# Side-chain changes in a minibinder against a Pseudomonas acyl-CoA-binding protein

A leucine flanked by a histidine and an arginine marks the largely helical site on Pseudomonas acyl-CoA-binding protein where a 67-residue minibinder is modelled. All structures and outcomes here are computed, not measured.

Target sequence: MRDDLEARFLETQNRLSQLRTGPPVEKRILLWMLCSQATCGDYSDEKVDSQVIKDRSRHEVESWAAGWRELKGVPRDAAKHLYLRLADTIRG

Starting binder sequence: MSKEELKRATLEMAERMISRAKARTGGKIVISFGRRFAYLFAEIILKIIEEDPDAAEMFEEVLRKMA

Predicted starting complex, target first:
Amino acid sequence: MRDDLEARFLETQNRLSQLRTGPPVEKRILLWMLCSQATCGDYSDEKVDSQVIKDRSRHEVESWAAGWRELKGVPRDAAKHLYLRLADTIRG
Amino acid sequence: MSKEELKRATLEMAERMISRAKARTGGKIVISFGRRFAYLFAEIILKIIEEDPDAAEMFEEVLRKMA
């Protein structure tokens, strides 16, 4: 029952993780918030606390949380589709 | 809903995202989230609507919920 969408989502995460230089900051944050919605569901303060990223700036963390809040109600599969489309715009 | 109605709703969603970001920041948009983020997000949805009928159906519901 697991379909092409999940496989493509995981393969794409792996591809992006292997890029020598990461995507521009705007795309990086958008990818991060879409991945959060796809894997964790809707934003909550509890989920943010469990997802603190040690090597990220305060600006990046704040932008990620703000963006994830805007995705409340977006189904997990919709978030995966958005993630894949955004990833298509990234060289690599 | 027609393809044209979905396109209009998607652009309206982008404008609402910008408006909500302004309200949260007291009238300022976080540097990386502004209009470019909202329109990039809308562009991606528009491509899905054009290219993937099954996913487009899903995005009708998404657009309604974000209204």

Each step alters the current lead, the best design up to that point, beginning with the starting binder.

## Step 1. Phe59Tyr

Phe59Tyr adds a hydroxyl to a ring in binder helix 3 that rests against target Ala78, His81 and Leu82. This form is predicted to grip the target less tightly. No reliable complex emerges, perhaps because the hydroxyl is costly to bury.

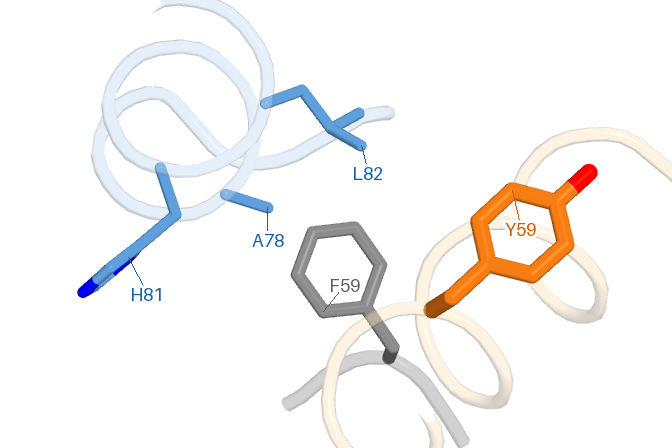
Phe59Tyr is shown with the old side chain gray, the new one orange, and target Ala78, His81 and Leu82 blue. Only one of the repeated predictions is pictured each time, with dashes for its possible hydrogen bonds; the description keeps to bonds found in a majority of the models.

## Step 2. Arg36Val

Arg36Val replaces a helix 2 arginine that forms a salt bridge with target Glu26. With it applied, predicted binding is sharply reduced. The binder's placement becomes uncertain, suggesting that a short, nonpolar side chain suits this acidic neighbour poorly.

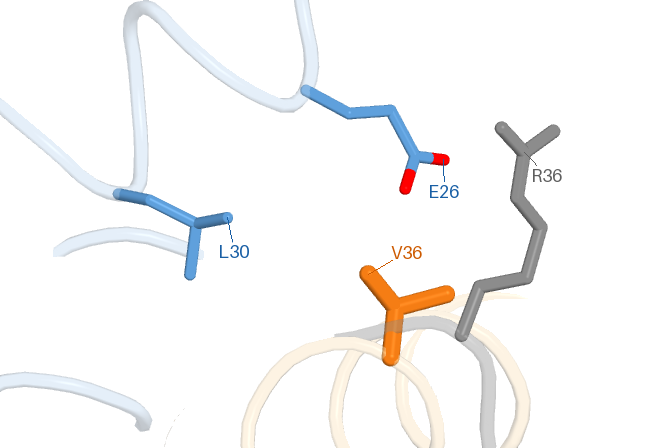
Arg36Val is shown with target Glu26 and Leu30.

## Step 3. Leu40Lys/Ile45Ser

Leu40Lys/Ile45Ser alters helix 2, where Leu40 contacts target Lys27, Leu30 and Leu86, and Ile45 contacts target Leu82. Together, the changes compromise computed affinity. No dependable pose results; polar groups probably fit these leucines badly, though the two effects cannot be separated.

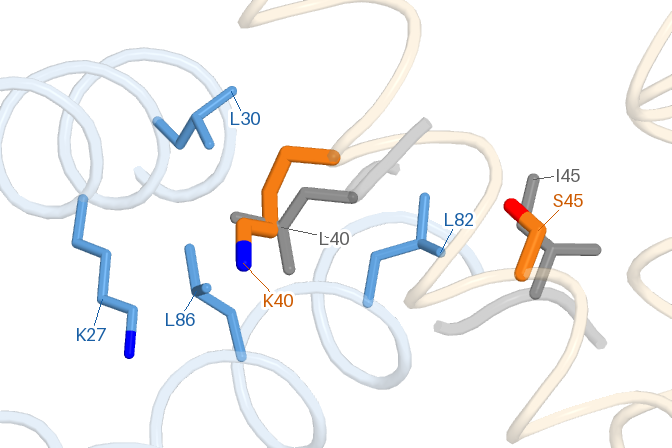
Leu40Lys/Ile45Ser is shown with target Lys27, Leu30, Leu82 and Leu86.

## Step 4. Ile45Gln

Ile45Gln changes only the isoleucine lying against target Leu82. Afterwards, the binder is expected to lose affinity relative to the current lead. It cannot be placed reliably, consistent with a preference for nonpolar contact here.

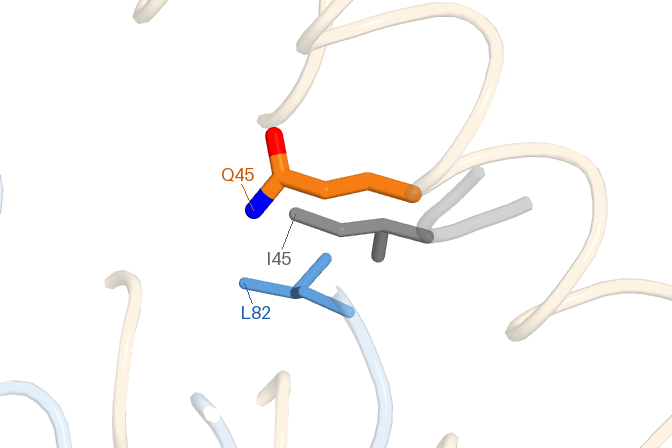
Ile45Gln is shown with target Leu82.

## Step 5. Phe37Val

Phe37Val shrinks a helix 2 residue touching target Glu26, Ile29 and Leu30. This form is predicted to grip more tightly and becomes the current lead. Valine keeps only the Glu26 contact, and binder Lys65 leaves target Gly73. The contacts do not explain the gain, although less bulk may let the helix settle better.

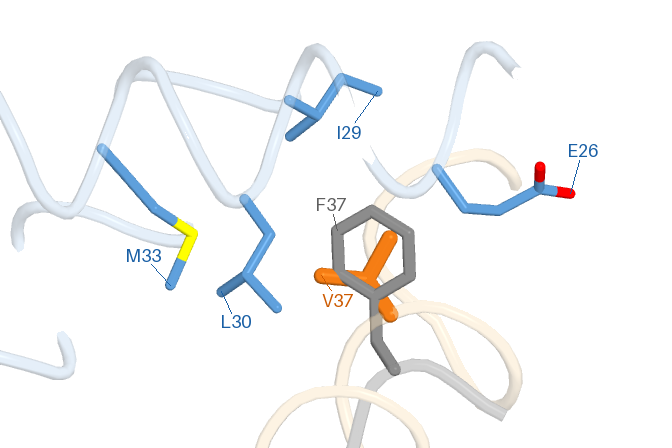
Phe37Val is shown with target Glu26, Ile29, Leu30 and Met33.

## Step 6. Val30Ile

Val30Ile enlarges a helix 2 residue with no persistent target contact. Modelled binding is about maintained, and the change is not kept. Isoleucine also finds no regular partner, which probably explains the indifference.

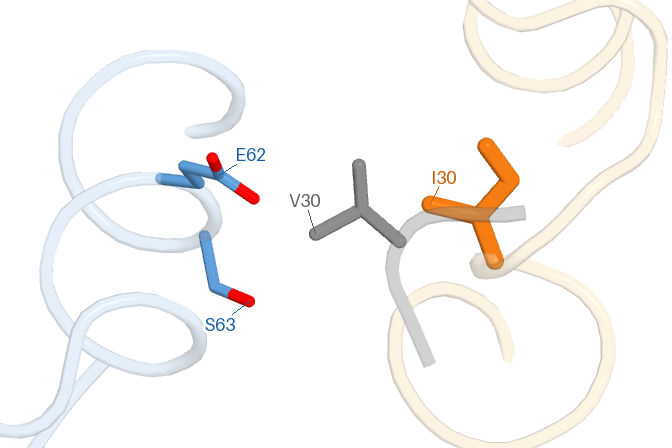
Val30Ile is shown with target Glu62 and Ser63.

## Step 7. Gly27Asp

Gly27Asp replaces a glycine that makes no lasting target contact, in the loop before helix 2. The change greatly improves predicted affinity and is carried forward.

Asp27 forms a salt bridge with target Arg58, despite the like charge of target Glu62 nearby. Binder Ile29 and Val30 now meet target His59, and Val30 also reaches Glu62, while binder Ile44 and Ile48 leave target Leu82. The gain may come from the charge pair, from restraining a flexible glycine loop, or from the accompanying shift in packing.

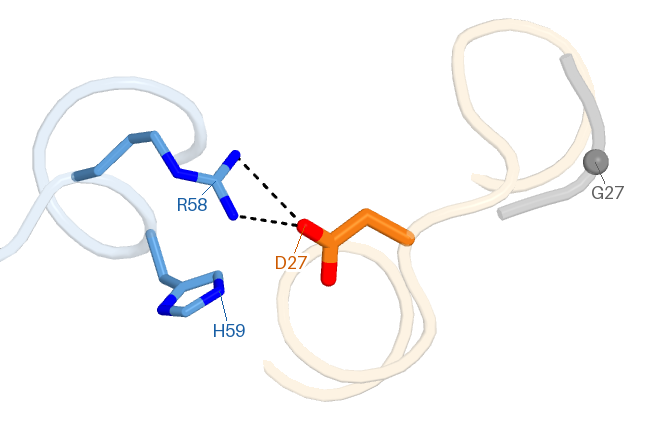
Gly27Asp is shown with target Arg58 and His59, the old binder overlaid on the new pose.

## Step 8. Gly34Val

Gly34Val adds a side chain at a helix 2 position with no stable target contact. The binder shows approximate parity with the current lead in computed affinity, so glycine stays. Valine meets target Ser63 and binder Phe41 gains target Met33, but these added contacts bring no evident benefit.

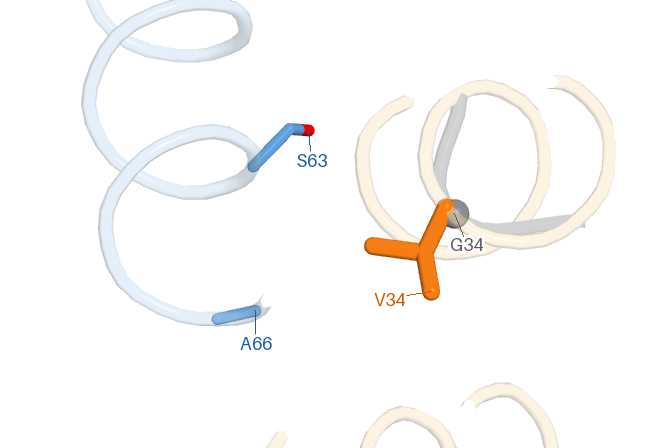
Gly34Val is shown with target Ser63 and Ala66.

## Step 9. Phe33Asp

Phe33Asp removes a helix 2 ring nestled among target Val25, Ile29, His59, Glu60 and Ser63. This form is predicted to grip less tightly. Aspartate retains only target Val25 and Ile29, so it probably underfills the space while placing charge against nonpolar groups.

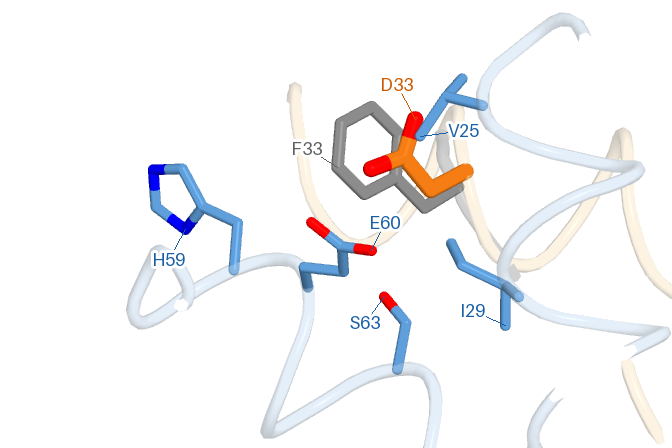
Phe33Asp is shown with target Val25, Ile29, His59, Glu60 and Ser63.

## Step 10. Ile44Leu

Ile44Leu reshapes a helix 2 residue touching target Arg85 and Leu86. With it applied, predicted binding is essentially maintained, and the lead stands. Leucine keeps both partners and adds target Leu82, suggesting that either aliphatic shape serves.

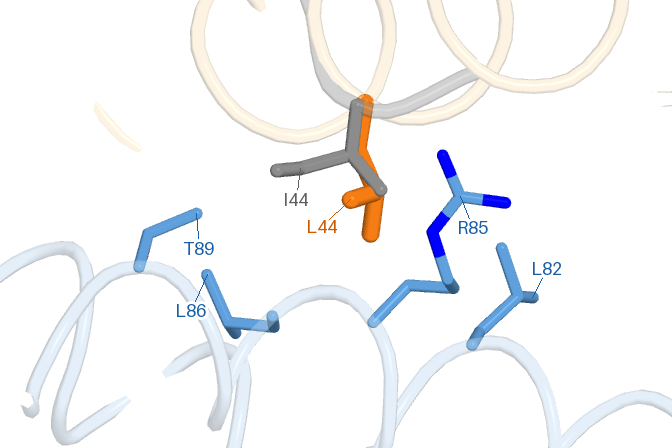
Ile44Leu is shown with target Leu82, Arg85, Leu86 and Thr89.

## Step 11. Leu40Ala

Leu40Ala trims a side chain now lying against target Glu26, Lys27, Leu30 and Leu86. Computed affinity is roughly conserved, and leucine stays. Alanine only grazes Glu26 and Leu30, so the leucine's broad contact apparently contributes little.

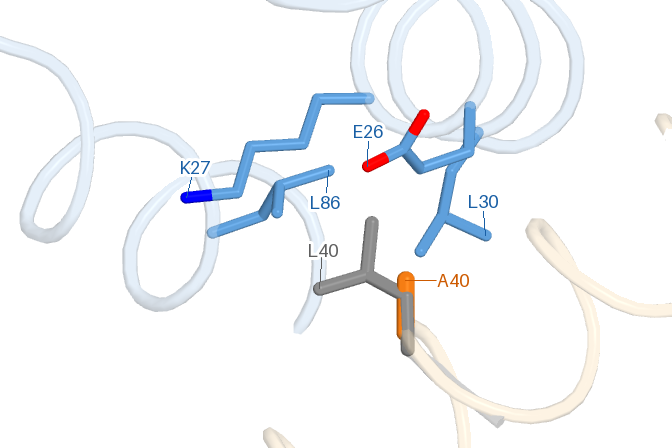
Leu40Ala is shown with target Glu26, Lys27, Leu30 and Leu86.

## Step 12. Leu40Lys/Phe41Asp

Leu40Lys/Phe41Asp replaces that same leucine and its neighbour, which contacts target Leu30, Leu71 and Leu82. The binder shows a large predicted loss in affinity relative to the current lead. No trustworthy pose remains. Burying charge among the target's leucines is a likely cause, though neither change is isolated.

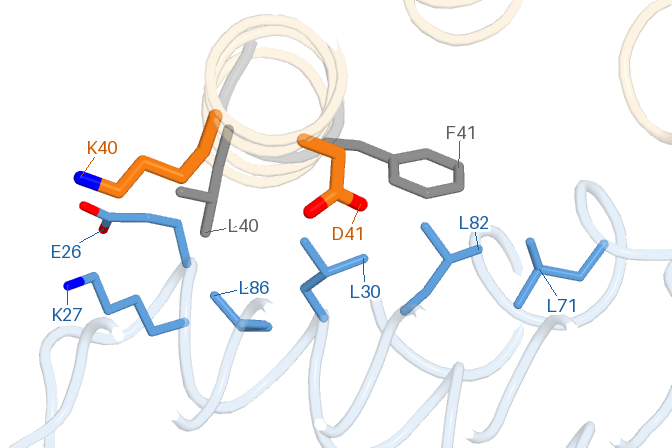
Leu40Lys/Phe41Asp is overlaid on the earlier pose, with target Glu26, Lys27, Leu30, Leu71, Leu82 and Leu86.

## Step 13. Phe41Ala

Phe41Ala removes the ring facing target Leu30, Leu71 and Leu82 without adding charge. This form is predicted to grip about as tightly and is not adopted. Alanine keeps Leu30, while binder Ile45 picks up Leu82 and may compensate. Loss of the ring alone therefore seems unlikely to explain step 12.

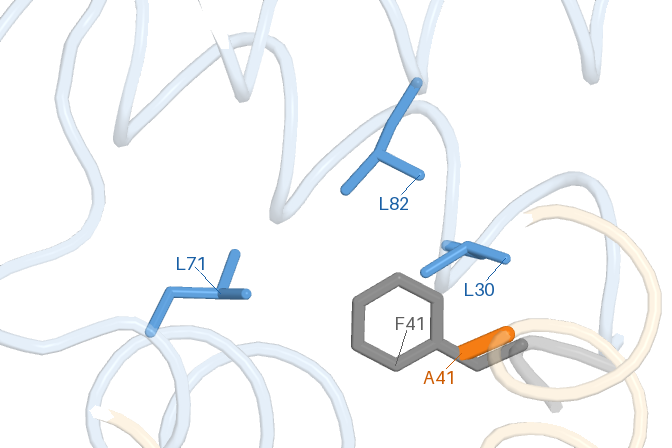
Phe41Ala is shown with target Leu30, Leu71 and Leu82.

## Step 14. Phe59Ile/Lys65Ala

Phe59Ile/Lys65Ala alters helix 3, where Phe59 now touches target Leu82 and Lys65 touches target Gly73. With both applied, predicted binding is enhanced, giving a new current lead.

Ile59 only brushes Leu82, whereas Ala65 lies against target loop residues Gly73 and Val74. Binder Arg24 gains target Ala66, and binder Val62 gains target Leu82. Smaller side chains may let helix 3 seat better, but neither change can be credited alone.

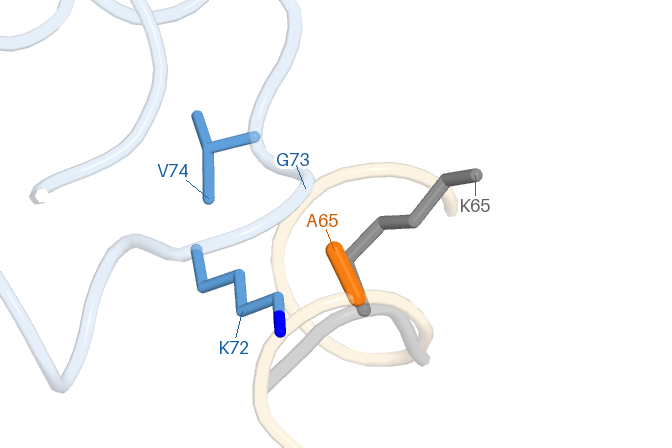
Lys65Ala is shown with target Lys72, Gly73 and Val74.

## Step 15. Leu40Gln

Leu40Gln puts a neutral amide where leucine meets target Glu26, Lys27, Leu30 and Leu86. Modelled affinity is about conserved, and the lead is unchanged. Glutamine keeps the same partners, perhaps because this partly charged surface accommodates some polarity.

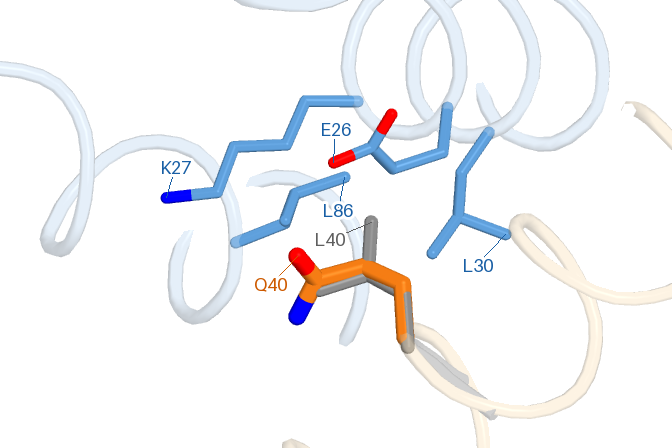
Leu40Gln is shown with target Glu26, Lys27, Leu30 and Leu86.

## Step 16. Arg36Lys

Arg36Lys exchanges the arginine that both rests on target Glu26 and forms a salt bridge with it. Predicted affinity is near parity with the current lead, which keeps arginine. Lysine touches Glu26 without the bridge, so a long, positive side chain may suffice where valine does not.

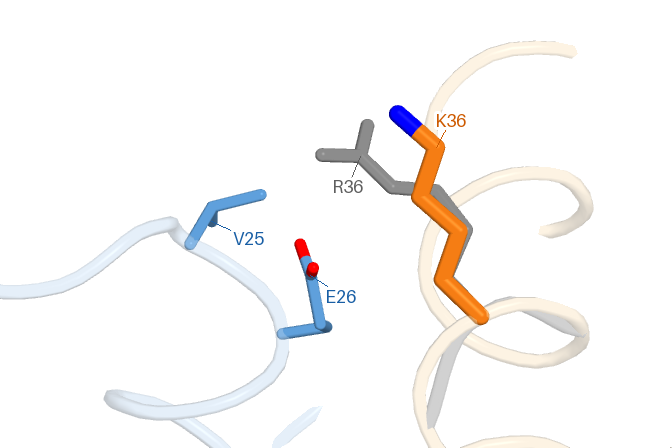
Arg36Lys is shown with target Val25 and Glu26.

## Step 17. Val37Arg/Met58Tyr

Val37Arg/Met58Tyr replaces a valine now touching target Glu26, Ile29, Leu30 and Met33, and a helix 3 methionine touching target Ala78 and His81. This form is predicted to grip less tightly.

Arg37 forms a salt bridge with Glu26 and keeps target Ile29 and Leu30 but loses Met33; Tyr58 retains the methionine's partners. Elsewhere, binder Arg24 trades target Ala66 for a bridge to Glu70, and binder Phe33 and Glu61 gain target Glu26 and Pro75, respectively. Binder Met17 leaves Glu70, and binder Asp27 loses its bridge to target Arg58. Bulk at position 37 may displace the binder, in keeping with step 5, but the tyrosine could also contribute.

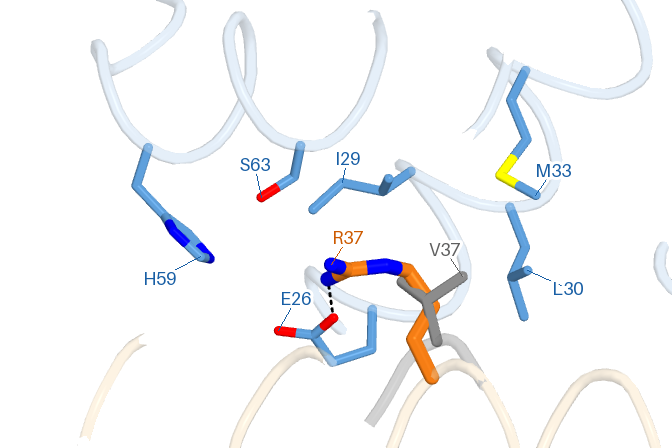
Val37Arg is shown with target Glu26, Ile29, Leu30, Met33, His59 and Ser63.

## Step 18. Phe33Leu

Phe33Leu replaces the ring among target Val25, Ile29, His59, Glu60 and Ser63. Computed binding is about maintained, and phenylalanine stays. Leucine keeps all but Glu60, while binder Ile44 leaves target Arg85. Taken with step 9, this suggests that hydrophobic bulk matters more than aromaticity.

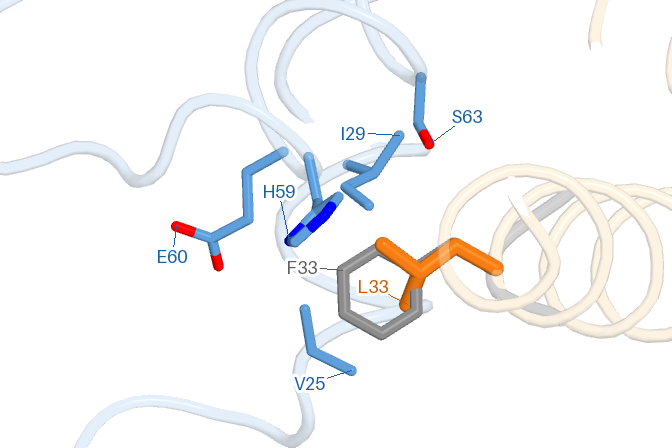
Phe33Leu is shown with target Val25, Ile29, His59, Glu60 and Ser63.

## Step 19. Arg24Phe/Asp27Thr

Arg24Phe/Asp27Thr replaces a helix 1 arginine touching target Ala66 near the like-charged Arg69, and the loop aspartate paired with target Arg58. Predicted affinity is roughly conserved, and the pair is not kept.

Phe24 has no consistent partner, Thr27 just grazes target His59, and binder Glu61 gains target Pro75. Relief of repulsion may offset the lost bridge, or much of the benefit at position 27 may lie simply in replacing glycine.

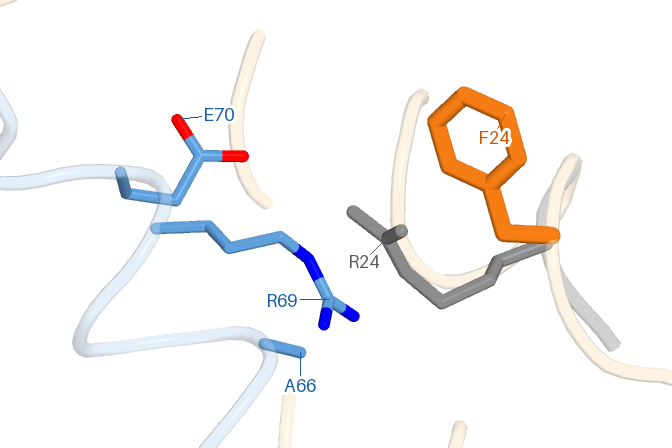
Arg24Phe is shown with target Ala66, Arg69 and Glu70.

## Final design and target preferences

The best design carries Gly27Asp/Phe37Val/Phe59Ile/Lys65Ala. It is predicted to bind far better than the start, with a confidently modelled interface.

Final binder sequence: MSKEELKRATLEMAERMISRAKARTGDKIVISFGRRVAYLFAEIILKIIEEDPDAAEMIEEVLRAMA

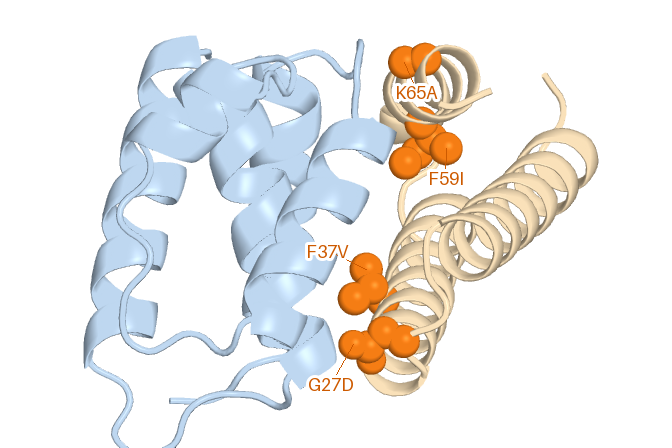
The final complex is shown with the target pale blue, the binder pale orange and side chains differing from the start as orange spheres.

The predictions favor a largely nonpolar face on binder helix 2: phenylalanine or leucine at 33, against target Val25 and Ile29; compact valine at 37, against target Leu30 and Met33; and isoleucine over glutamine at 45. Binder positions 40, 41 and 44 cover the target's leucines but individually tolerate the uncharged replacements tested.

Around this face, they favor a long, positive side chain at binder position 36, beside target Glu26, and aspartate over glycine at 27, near target Arg58, although neither salt bridge appears indispensable. On helix 3, they favor Ile59 and Ala65 together. Salt bridges from binder Arg20 to target Glu70 and from binder Glu51 to target Arg85 are present at both start and finish but are untested.

The predictions disfavor aspartate at binder position 33, valine at 36, tyrosine at 59, the bulky Arg37/Tyr58 pair, and charges placed together at 40 and 41 against the target's leucine-rich surface.